Client: My target is a rhodanese domain protein from Dethiosulfovibrio: MTAINTKEFCKLMKQEGTFIVDVREAEQYADAHIKNAFNIPSDEVIECSDDLPKEEKILVVCGDGETSKTIAEELKGKGFDASYLEGGIEKGWKAFKLPTAHSCAT

My starting design is a nanobody: QVQLVESGGGLVQAGGSLRLSCAASRSIFSFLFIGWYRQAPGKQRELVADIMIDGDTKYADSVKGRFTIARDNAKNTAYLQMNSLKPEDTAVYYCNALLIDDDLPELWGQGTQVTVSS

Predicted structure:
């Protein structure tokens, strides 16, 4: 079971040892994303999985949760501790009015 | 700085009732969730009840039907009504919340003792 709900996602992201990966296209990520998430589009994330922290819990997000479910399951098959946000950014984040960031250098 | 403020604990006879309150020290925030964990001597801290901003509630099986969580969103406050208390409910009850502000940590209260005598 790789699905986690909004409550558990938010608790995990406040803890040390988590890594949030947003698998949407760069334009969608730049427009609005979860703070501190790294963008690795879905067609790259499995091929580049050696760059993911093996010792951290990987939290995968996408727009509606479907692609991130698939990616999280594939990463688990490679030995990662991976989970995905149920409902994705739309239903699992924005529907709760949680804040988003955009790609701005600070 | 934001703190959780707990009240309502104490000593009560078995079968009695208590109501716990938990609120953020500043009412300008909305919570994503707020609720209670408890820890009895020699045991691990366990979830008692919580309520999400959308109204979804969860209860430990041991308290279902006896405890009720409710919230007042205008005050960022949750209430835990504890009825039909048993000696097994004796524990320190910790308020736990996450506010909608991703710069704030998950919050814990200092705990309030609930003691149920037989």
């Amino acid at each position: 079971m790789t699905a986690i709900n909004t409550k558990e996602f938010c608790k995990l992201m406040k803890q040390e040892g988590t890594f949030i990966v947003d698998v949407r296209e760069a334009e969608q990520y730049a427009d609005a994303h979860i703070k501190n998430a790294f963008n690795i589009p879905s067609d790259e994330v499995i091929e580049c999985s050696d760059d993911l922290p093996k010792e951290e819990k990987i939290l995968v997000v996408c727009g509606d949760g479907e692609t991130s479910k698939t990616i999280a399951e594939e990463l688990k098959g490679k030995g990662f501790d991976a989970s995905y946000l149920e409902g994705g950014i739309e239903k699992g984040w924005k529907a709760f009015k949680l804040p988003t960031a955009h790609s701005c250098a600070t | 700085q934001v703190q959780l403020v707990e009240s309502g604990g104490g000593l009560v006879q078995a079968g009695g009732s208590l109501r716990l309150s938990c609120a953020a020290s500043r009412s300008i925030f909305s919570f994503l969730f707020i609720g209670w964990y408890r820890q009895a001597p020699g045991k691990q801290r366990e979830l008692v009840a919580d309520i999400m901003i959308d109204g979804d509630t969860k209860y430990a099986d041991s308290v279902k039907g006896r405890f009720t969580i409710a919230r007042d969103n205008a005050k960022n406050t949750a209430y835990l009504q504890m009825n039909s208390l048993k000696p097994e409910d004796t524990a320190v009850y910790y308020c736990n919340a996450l506010l909608i502000d991703d710069d704030l940590p998950e919050l814990w209260g200092q705990g309030t003792q609930v003691t149920v005598s037989s």

How does it sit on the target?

Consultant: The structures and binding effects are all predicted rather than measured, and may be mistaken. Numbering runs sequentially along each chain, with no antibody scheme.

The target offers a lysine-rich helix and a hydrophobic patch. On the helix, the binder's Asp50 forms a salt bridge with Lys7, its Glu106 forms one with Lys11, and its framework Tyr37 hydrogen-bonds to Lys11. Its Phe33 lies against both lysines. At the patch, the binder's Leu32 in CDR1 and Met52, Ile53 and Asp54 in CDR2 gather around Phe96. CDR3 also reaches the target's Cys10, Lys14, Lys35, Leu98 and Pro99.

Client: Each design mutates the incumbent, meaning the best binder so far. Does Asp50Ser retain, exceed or fall short of the starting design's predicted binding?

Consultant: It falls short. Asp50 rests against target Lys7 and pairs with its charge, whereas the serine variant has no reliable pose. A shorter, neutral side chain probably cannot replace that pairing.

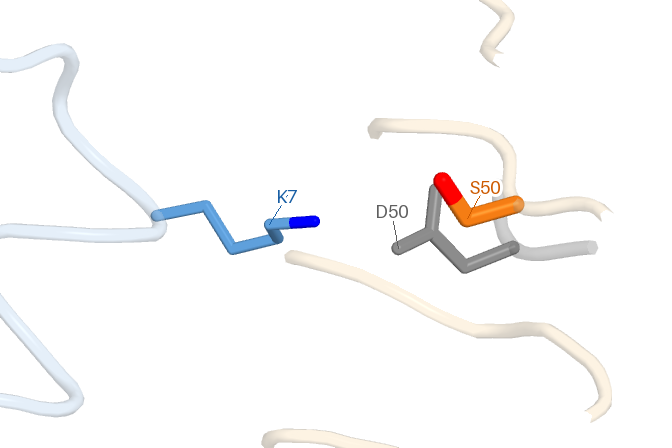
Asp50Ser beside target Lys7, with the old side chain in gray, the new one in orange and the target residue in blue. Here and below, any dashes link polar atoms that lie close in one sampled model; a bond that most other predictions lack is treated as absent in the text.

Client: Evaluate Met52Ser: better binder, worse binder or equivalent?

Consultant: A worse binder, by prediction. Met52 spans the target's Lys7 and Phe96, and with serine the binder's placement becomes uncertain. Methionine's long, nonpolar chain likely fills a space that serine leaves open.

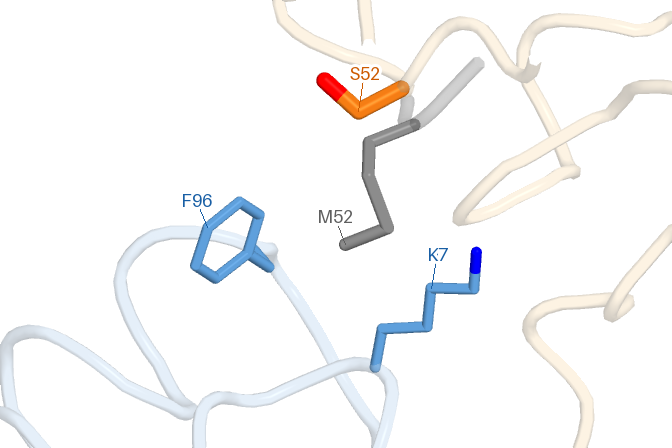
Met52Ser with target Lys7 and Phe96.

Client: How would you tag Asp50Ser/Met52Asn/Asp103Asn: better, worse or tie?

Consultant: Worse, by a large predicted margin. The original residues supply salt bridges to target Lys7 and Lys35, plus packing against Lys7 and Phe96. No dependable pose emerges without them. Losing two negative charges opposite so many lysines is a plausible cause, though the effects cannot be separated.

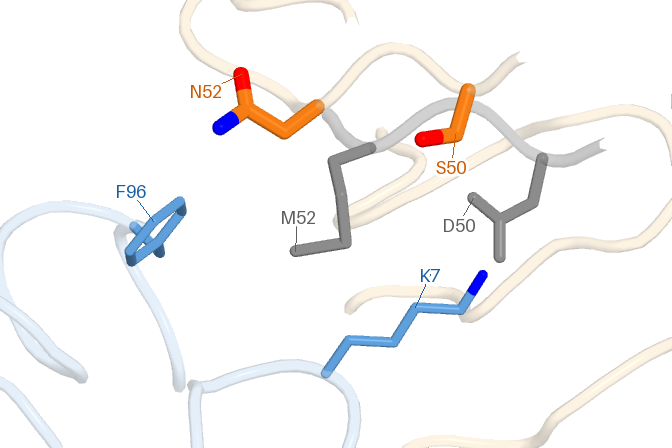
Met52Asn and Asp50Ser with target Lys7 and Phe96.

Client: Is Leu98Glu/Leu104Asp/Glu106Asp worse at binding than the incumbent?

Consultant: Yes, it is predicted to be far worse. In the incumbent, binder Leu98 lies against target Cys10 and Lys14, Leu104 makes a backbone hydrogen bond to that Lys14, and Glu106 pairs with target Lys11. The variant cannot be placed with confidence. Even near lysines, acids may be poor substitutes for nonpolar side chains.

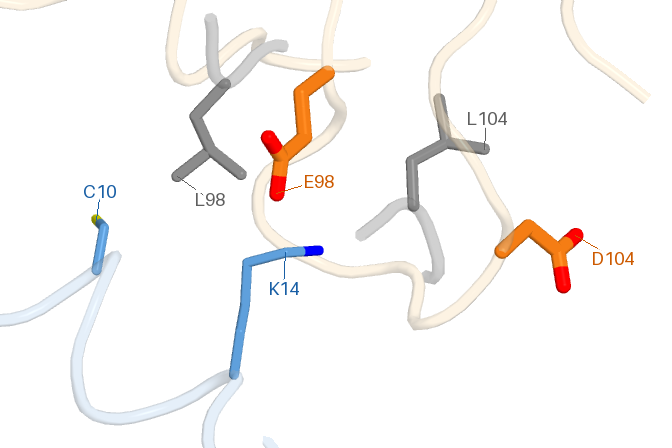
Leu98Glu and Leu104Asp with target Cys10 and Lys14.

Client: Does Glu106Tyr retain, exceed or fall short of the incumbent's binding?

Consultant: It exceeds it in the prediction and becomes the incumbent. The salt bridge to target Lys11 goes, and the tyrosine settles against target Lys14. Nearby, binder Leu104 gains packing against the target's Trp93 and Pro99. A backbone hydrogen bond to Lys14 passes from binder Asp102 to Asp103, and binder Leu98 eases off that lysine. A lysine's hydrocarbon stem makes a good surface for a ring, and this contact, with the altered CDR3 fit, seems to outweigh the lost charge pair.

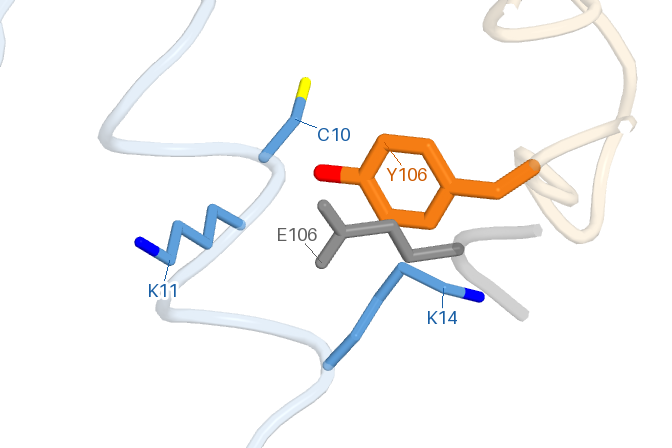
Glu106Tyr with target Cys10, Lys11 and Lys14.

Client: Is Asp103Thr/Leu104Tyr/Pro105Ile a better, worse or equivalent binder?

Consultant: A much worse one, as modelled. Binder Asp103 and Leu104 both make backbone hydrogen bonds to target Lys14. The first also pairs with target Lys35, and the second nestles against target Trp93 and Pro99. Binder Pro105 only grazes Lys14, but may stiffen the loop. Replacing all three leaves no trustworthy pose, perhaps because charge, fit and loop shape change together.

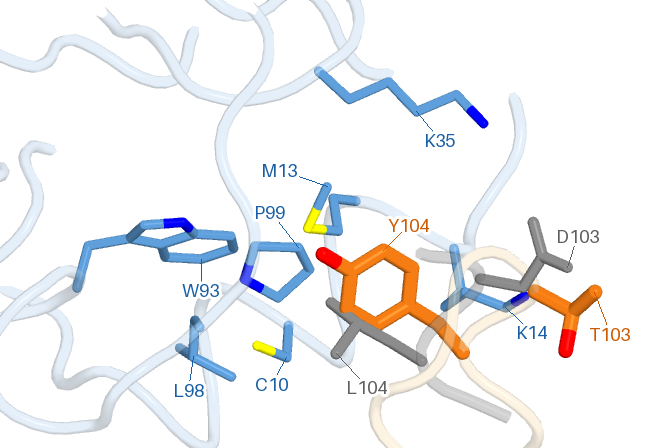
Leu104Tyr and Asp103Thr with target residues including Lys14, Lys35, Trp93 and Pro99.

Client: Tag Lys58Asp: better, worse or tie.

Consultant: Better, by prediction, so it joins Glu106Tyr in the incumbent. Lys58 in CDR2 just brushes target Lys7, putting like charges close together. Aspartate forms a salt bridge there instead, and binder Asp50 gains a second one, to target Lys11. Turning a likely repulsion into an attraction probably explains the gain.

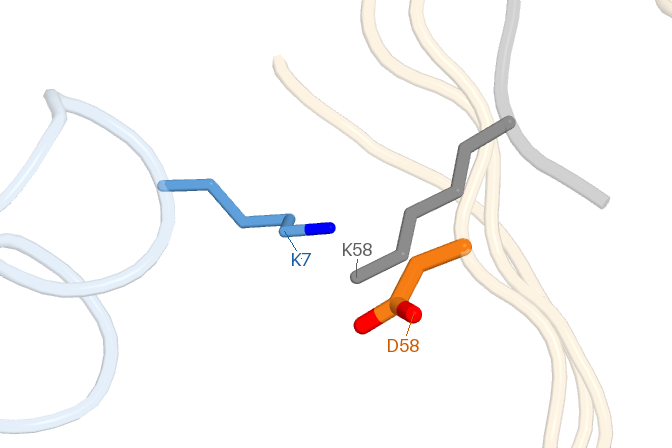
Lys58Asp with target Lys7.

Client: Does Leu98Phe/Asp103Gln/Leu104Phe bind worse than the incumbent?

Consultant: Yes, its computed binding is far worse. Binder Phe98 presses on target Cys10 and Lys14, which the leucine only skims, and Phe104 keeps its predecessor's contacts. Gln103 keeps the backbone hydrogen bond to target Lys14 but loses the salt bridge to Lys35. That loss or the bulk of two rings could be responsible, but the contacts do not fully explain so large a drop.

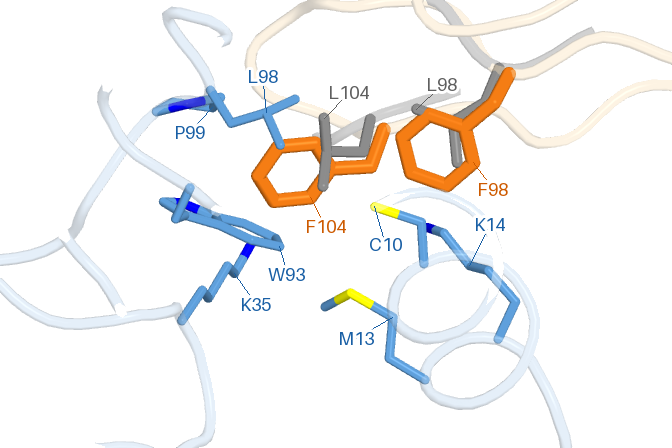
Leu104Phe and Leu98Phe with target residues including Cys10, Lys14, Trp93 and Pro99.

Client: Does Leu104Ile match, exceed or fall short of the incumbent?

Consultant: It is predicted to fall far short. Leu104 fits against target Trp93 and Pro99 and makes a backbone hydrogen bond to Lys14, while isoleucine yields no convincing pose. The two are the same size, so shape is the likely issue: isoleucine branches closer to the backbone.

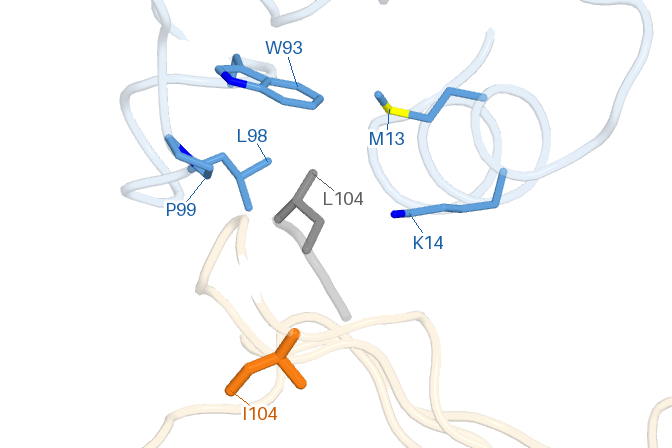
Leu104Ile laid onto the earlier design's pose, with target residues including Lys14, Trp93 and Pro99.

Client: Evaluate Phe33Met/Asp102Glu/Tyr106Phe: better, worse or equivalent?

Consultant: Far worse in predicted binding. Binder Phe33 covers target Lys7 and Lys11, Tyr106 leans on target Lys14, and Asp102 hardly reaches target Pro99. The variant's pose is unresolved. Losing the ring at 33 or the hydroxyl at 106 might matter, but neither change is isolated.

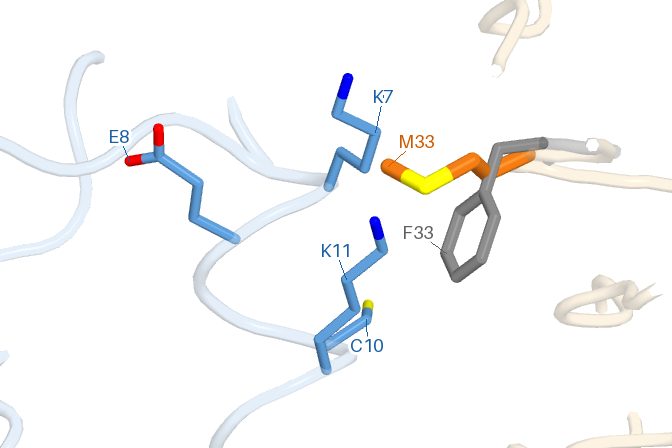
Phe33Met laid onto the earlier design's pose, with target Lys7, Glu8, Cys10 and Lys11.

Client: Which tag fits Tyr106Gln: better, worse or tie?

Consultant: Worse, as computed. Tyrosine rests against target Lys14, whereas glutamine makes only glancing contact with it and with Lys11. A flexible amide presumably offers the lysine's stem less surface than a flat ring does.

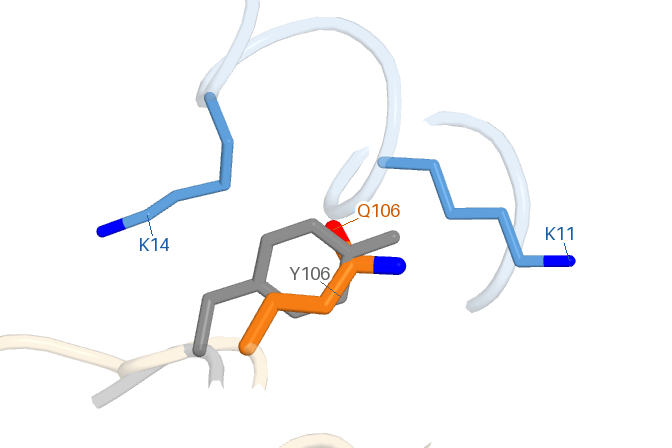
Tyr106Gln with target Lys11 and Lys14.

Client: Is Asp101Tyr/Asp102Thr/Asp103Asn worse at binding than the incumbent?

Consultant: Yes, it is expected to be much worse. Binder Asp101 and Asp102 merely brush target Pro99, but Asp103 holds target Lys35 by a salt bridge and Lys14 by a backbone hydrogen bond. With all three acids gone, there is no reliable pose. The loop may need negative charge here, though no single mutation can be blamed.

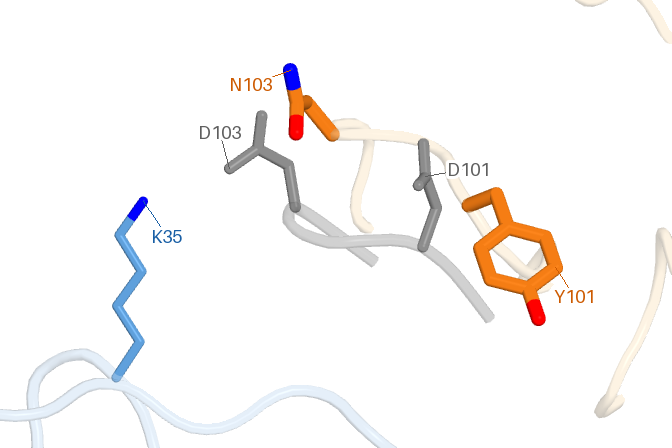
Asp103Asn and Asp101Tyr laid onto the earlier design's pose, with target Lys35.

Client: Does Phe29Val/Leu98Met/Asp102Glu retain, exceed or fall short of the incumbent's binding?

Consultant: It exceeds it, by prediction, and all three mutations carry forward. Binder Met98 fits against target Cys10 and Lys14, which the leucine scarcely reaches. Position 29 has no lasting target contact before or after, and position 102 gives up its faint touch on target Pro99. Methionine's flexible reach is a tempting explanation, but the credit belongs to the set.

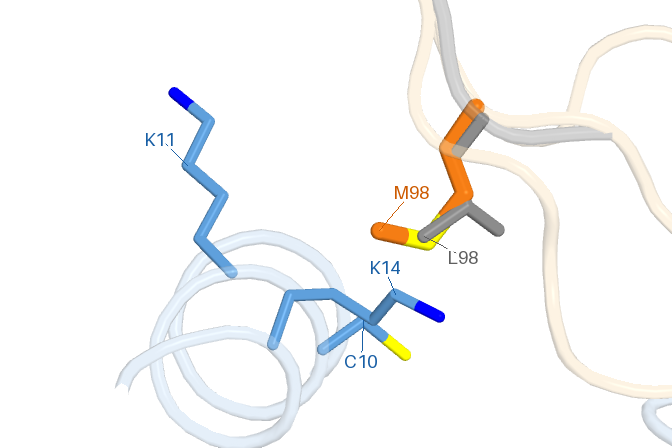
Leu98Met with target Cys10, Lys11 and Lys14.

Client: Does Tyr106Trp make a better, worse or equivalent binder?

Consultant: A far worse one, as predicted. Tryptophan contacts target Lys11 as well as Lys14, and binder Leu104 picks up target Met13, but binder Tyr37 loses its hydrogen bond to Lys11. The larger ring may push that lysine away from its partner. Extra contact does not necessarily improve a design.

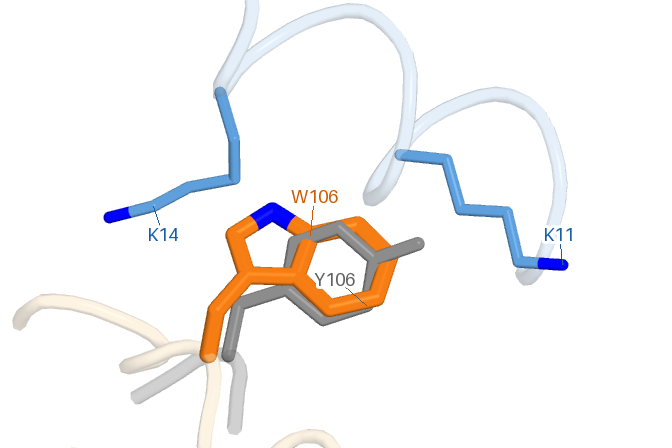
Tyr106Trp with target Lys11 and Lys14.

Client: Tag Ile100Tyr: better, worse or tie.

Consultant: Worse, and the predicted drop is large. Ile100 makes a nonpolar contact with the target's Leu98, and the tyrosine variant finds no clear placement. The spot probably suits a compact aliphatic group better than a long ring with a polar tip.

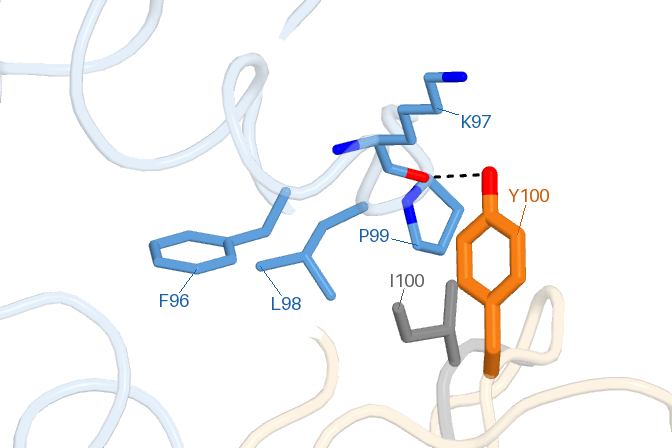
Ile100Tyr with target Phe96, Lys97, Leu98 and Pro99.

Client: Is Ile53Val worse at binding than the incumbent?

Consultant: No, they are predicted to be comparable, so the incumbent keeps Ile53. Both side chains sit against target Phe96, and in the variant binder Leu104 also meets target Cys10. Isoleucine's extra carbon appears to add little.

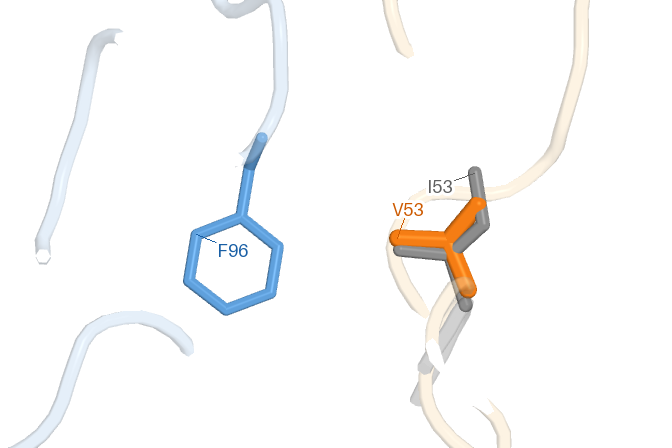
Ile53Val with target Phe96.

Client: Does Asp50Trp keep, exceed or fall short of the incumbent's binding?

Consultant: It falls far short in the prediction. Asp50 now forms salt bridges with both Lys7 and Lys11 of the target, and tryptophan leaves no dependable pose. Since small serine also does worse, the missing charge is the likely common cause, perhaps compounded here by bulk.

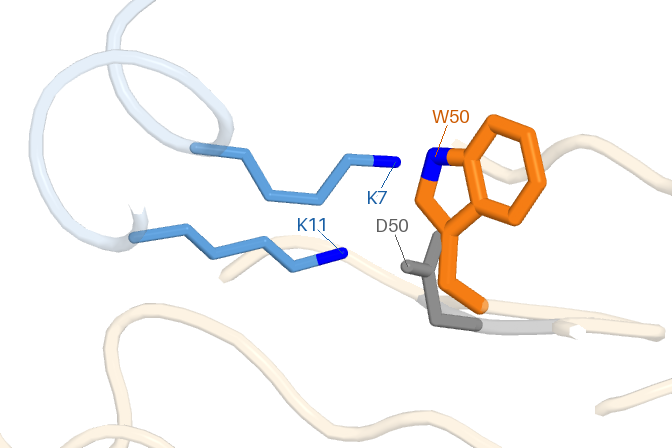
Asp50Trp laid onto the earlier design's pose, with target Lys7 and Lys11.

Client: Evaluate Tyr106Asp: better, worse or equivalent?

Consultant: Much worse, as modelled. Tyrosine's packing against target Lys14 dwindles to a marginal touch, and aspartate forms no salt bridge in return. Together with glutamate and glutamine, this suggests that well-fitted packing matters more here than charge or polarity.

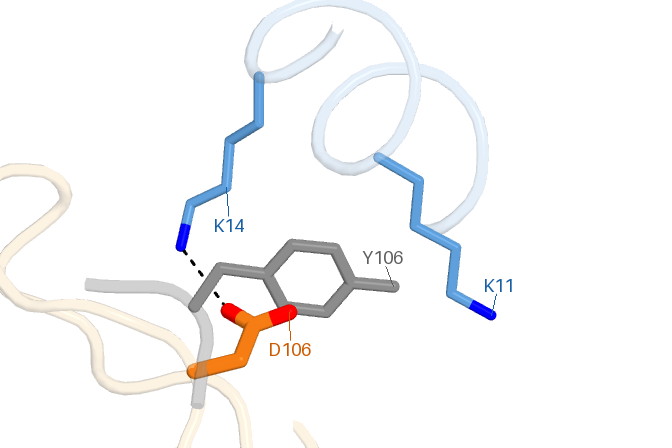
Tyr106Asp with target Lys11 and Lys14.

Client: How would you tag Asp50Glu/Ile100Ser/Leu104Pro: better, worse or tie?

Consultant: Worse, by a wide predicted margin. The replaced residues hold the target's Lys7 and Lys11, its Leu98, and its Lys14, Trp93 and Pro99, respectively. The variant cannot be reliably positioned. Glutamate moves the charge outward, serine removes nonpolar surface and proline constrains the backbone, and any of these could contribute.

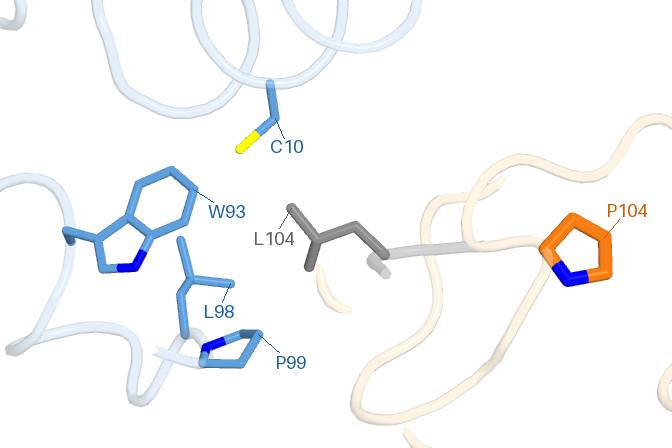
Leu104Pro laid onto the earlier design's pose, with target Cys10, Trp93, Leu98 and Pro99.

Client: Which design is best overall?

Consultant: Phe29Val/Lys58Asp/Leu98Met/Asp102Glu/Glu106Tyr, which has a confidently modelled interface and is predicted to bind far better than the start.

Its sequence is: QVQLVESGGGLVQAGGSLRLSCAASRSIVSFLFIGWYRQAPGKQRELVADIMIDGDTDYADSVKGRFTIARDNAKNTAYLQMNSLKPEDTAVYYCNAMLIDEDLPYLWGQGTQVTVSS

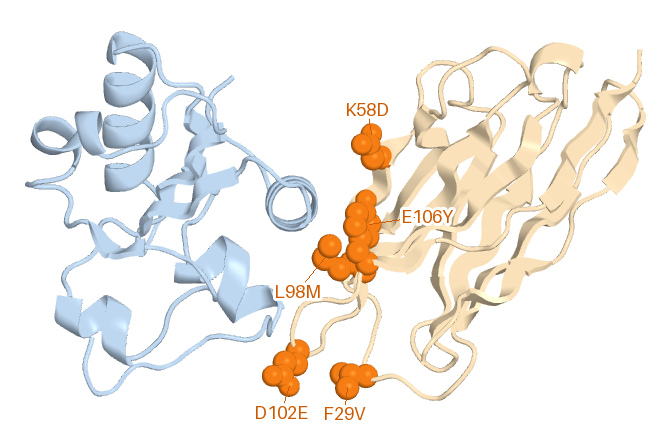
The whole final complex, with the target in pale blue, the binder in pale orange and the side chains that differ from the start as orange spheres.

Client: What does this target want from a binder?

Consultant: The predictions favor acids placed where they can pair with its lysines. Binder Asp50 meets target Lys7 and Lys11, and Asp58 adds a second partner for Lys7. Binder Asp103 opposite target Lys35 also looks worth keeping, although it only ever changes alongside other residues.

They also favor close packing along the lysine helix, from the binder's Phe33, Met52, Tyr106 and possibly Met98, with its Tyr37 hydrogen bond preserved. At 106, tyrosine does better than the acids, glutamine or the larger tryptophan.

On the hydrophobic patch, they favor aliphatic side chains of a particular shape: Leu104 against target Trp93 and Pro99, and Ile100 against target Leu98. Binder Leu32 and positions 52 to 54 cover target Phe96, with either isoleucine or valine serving at 53. Backbone hydrogen bonds at binder positions 103 and 104 tie CDR3 to target Lys14.

The predictions argue against a positive charge at binder position 58, removing the acid at 50, shrinking 52 to serine, putting tyrosine at 100, or branching near the backbone at 104. They also caution against trading CDR3's nonpolar residues for acids simply because the target is rich in lysine.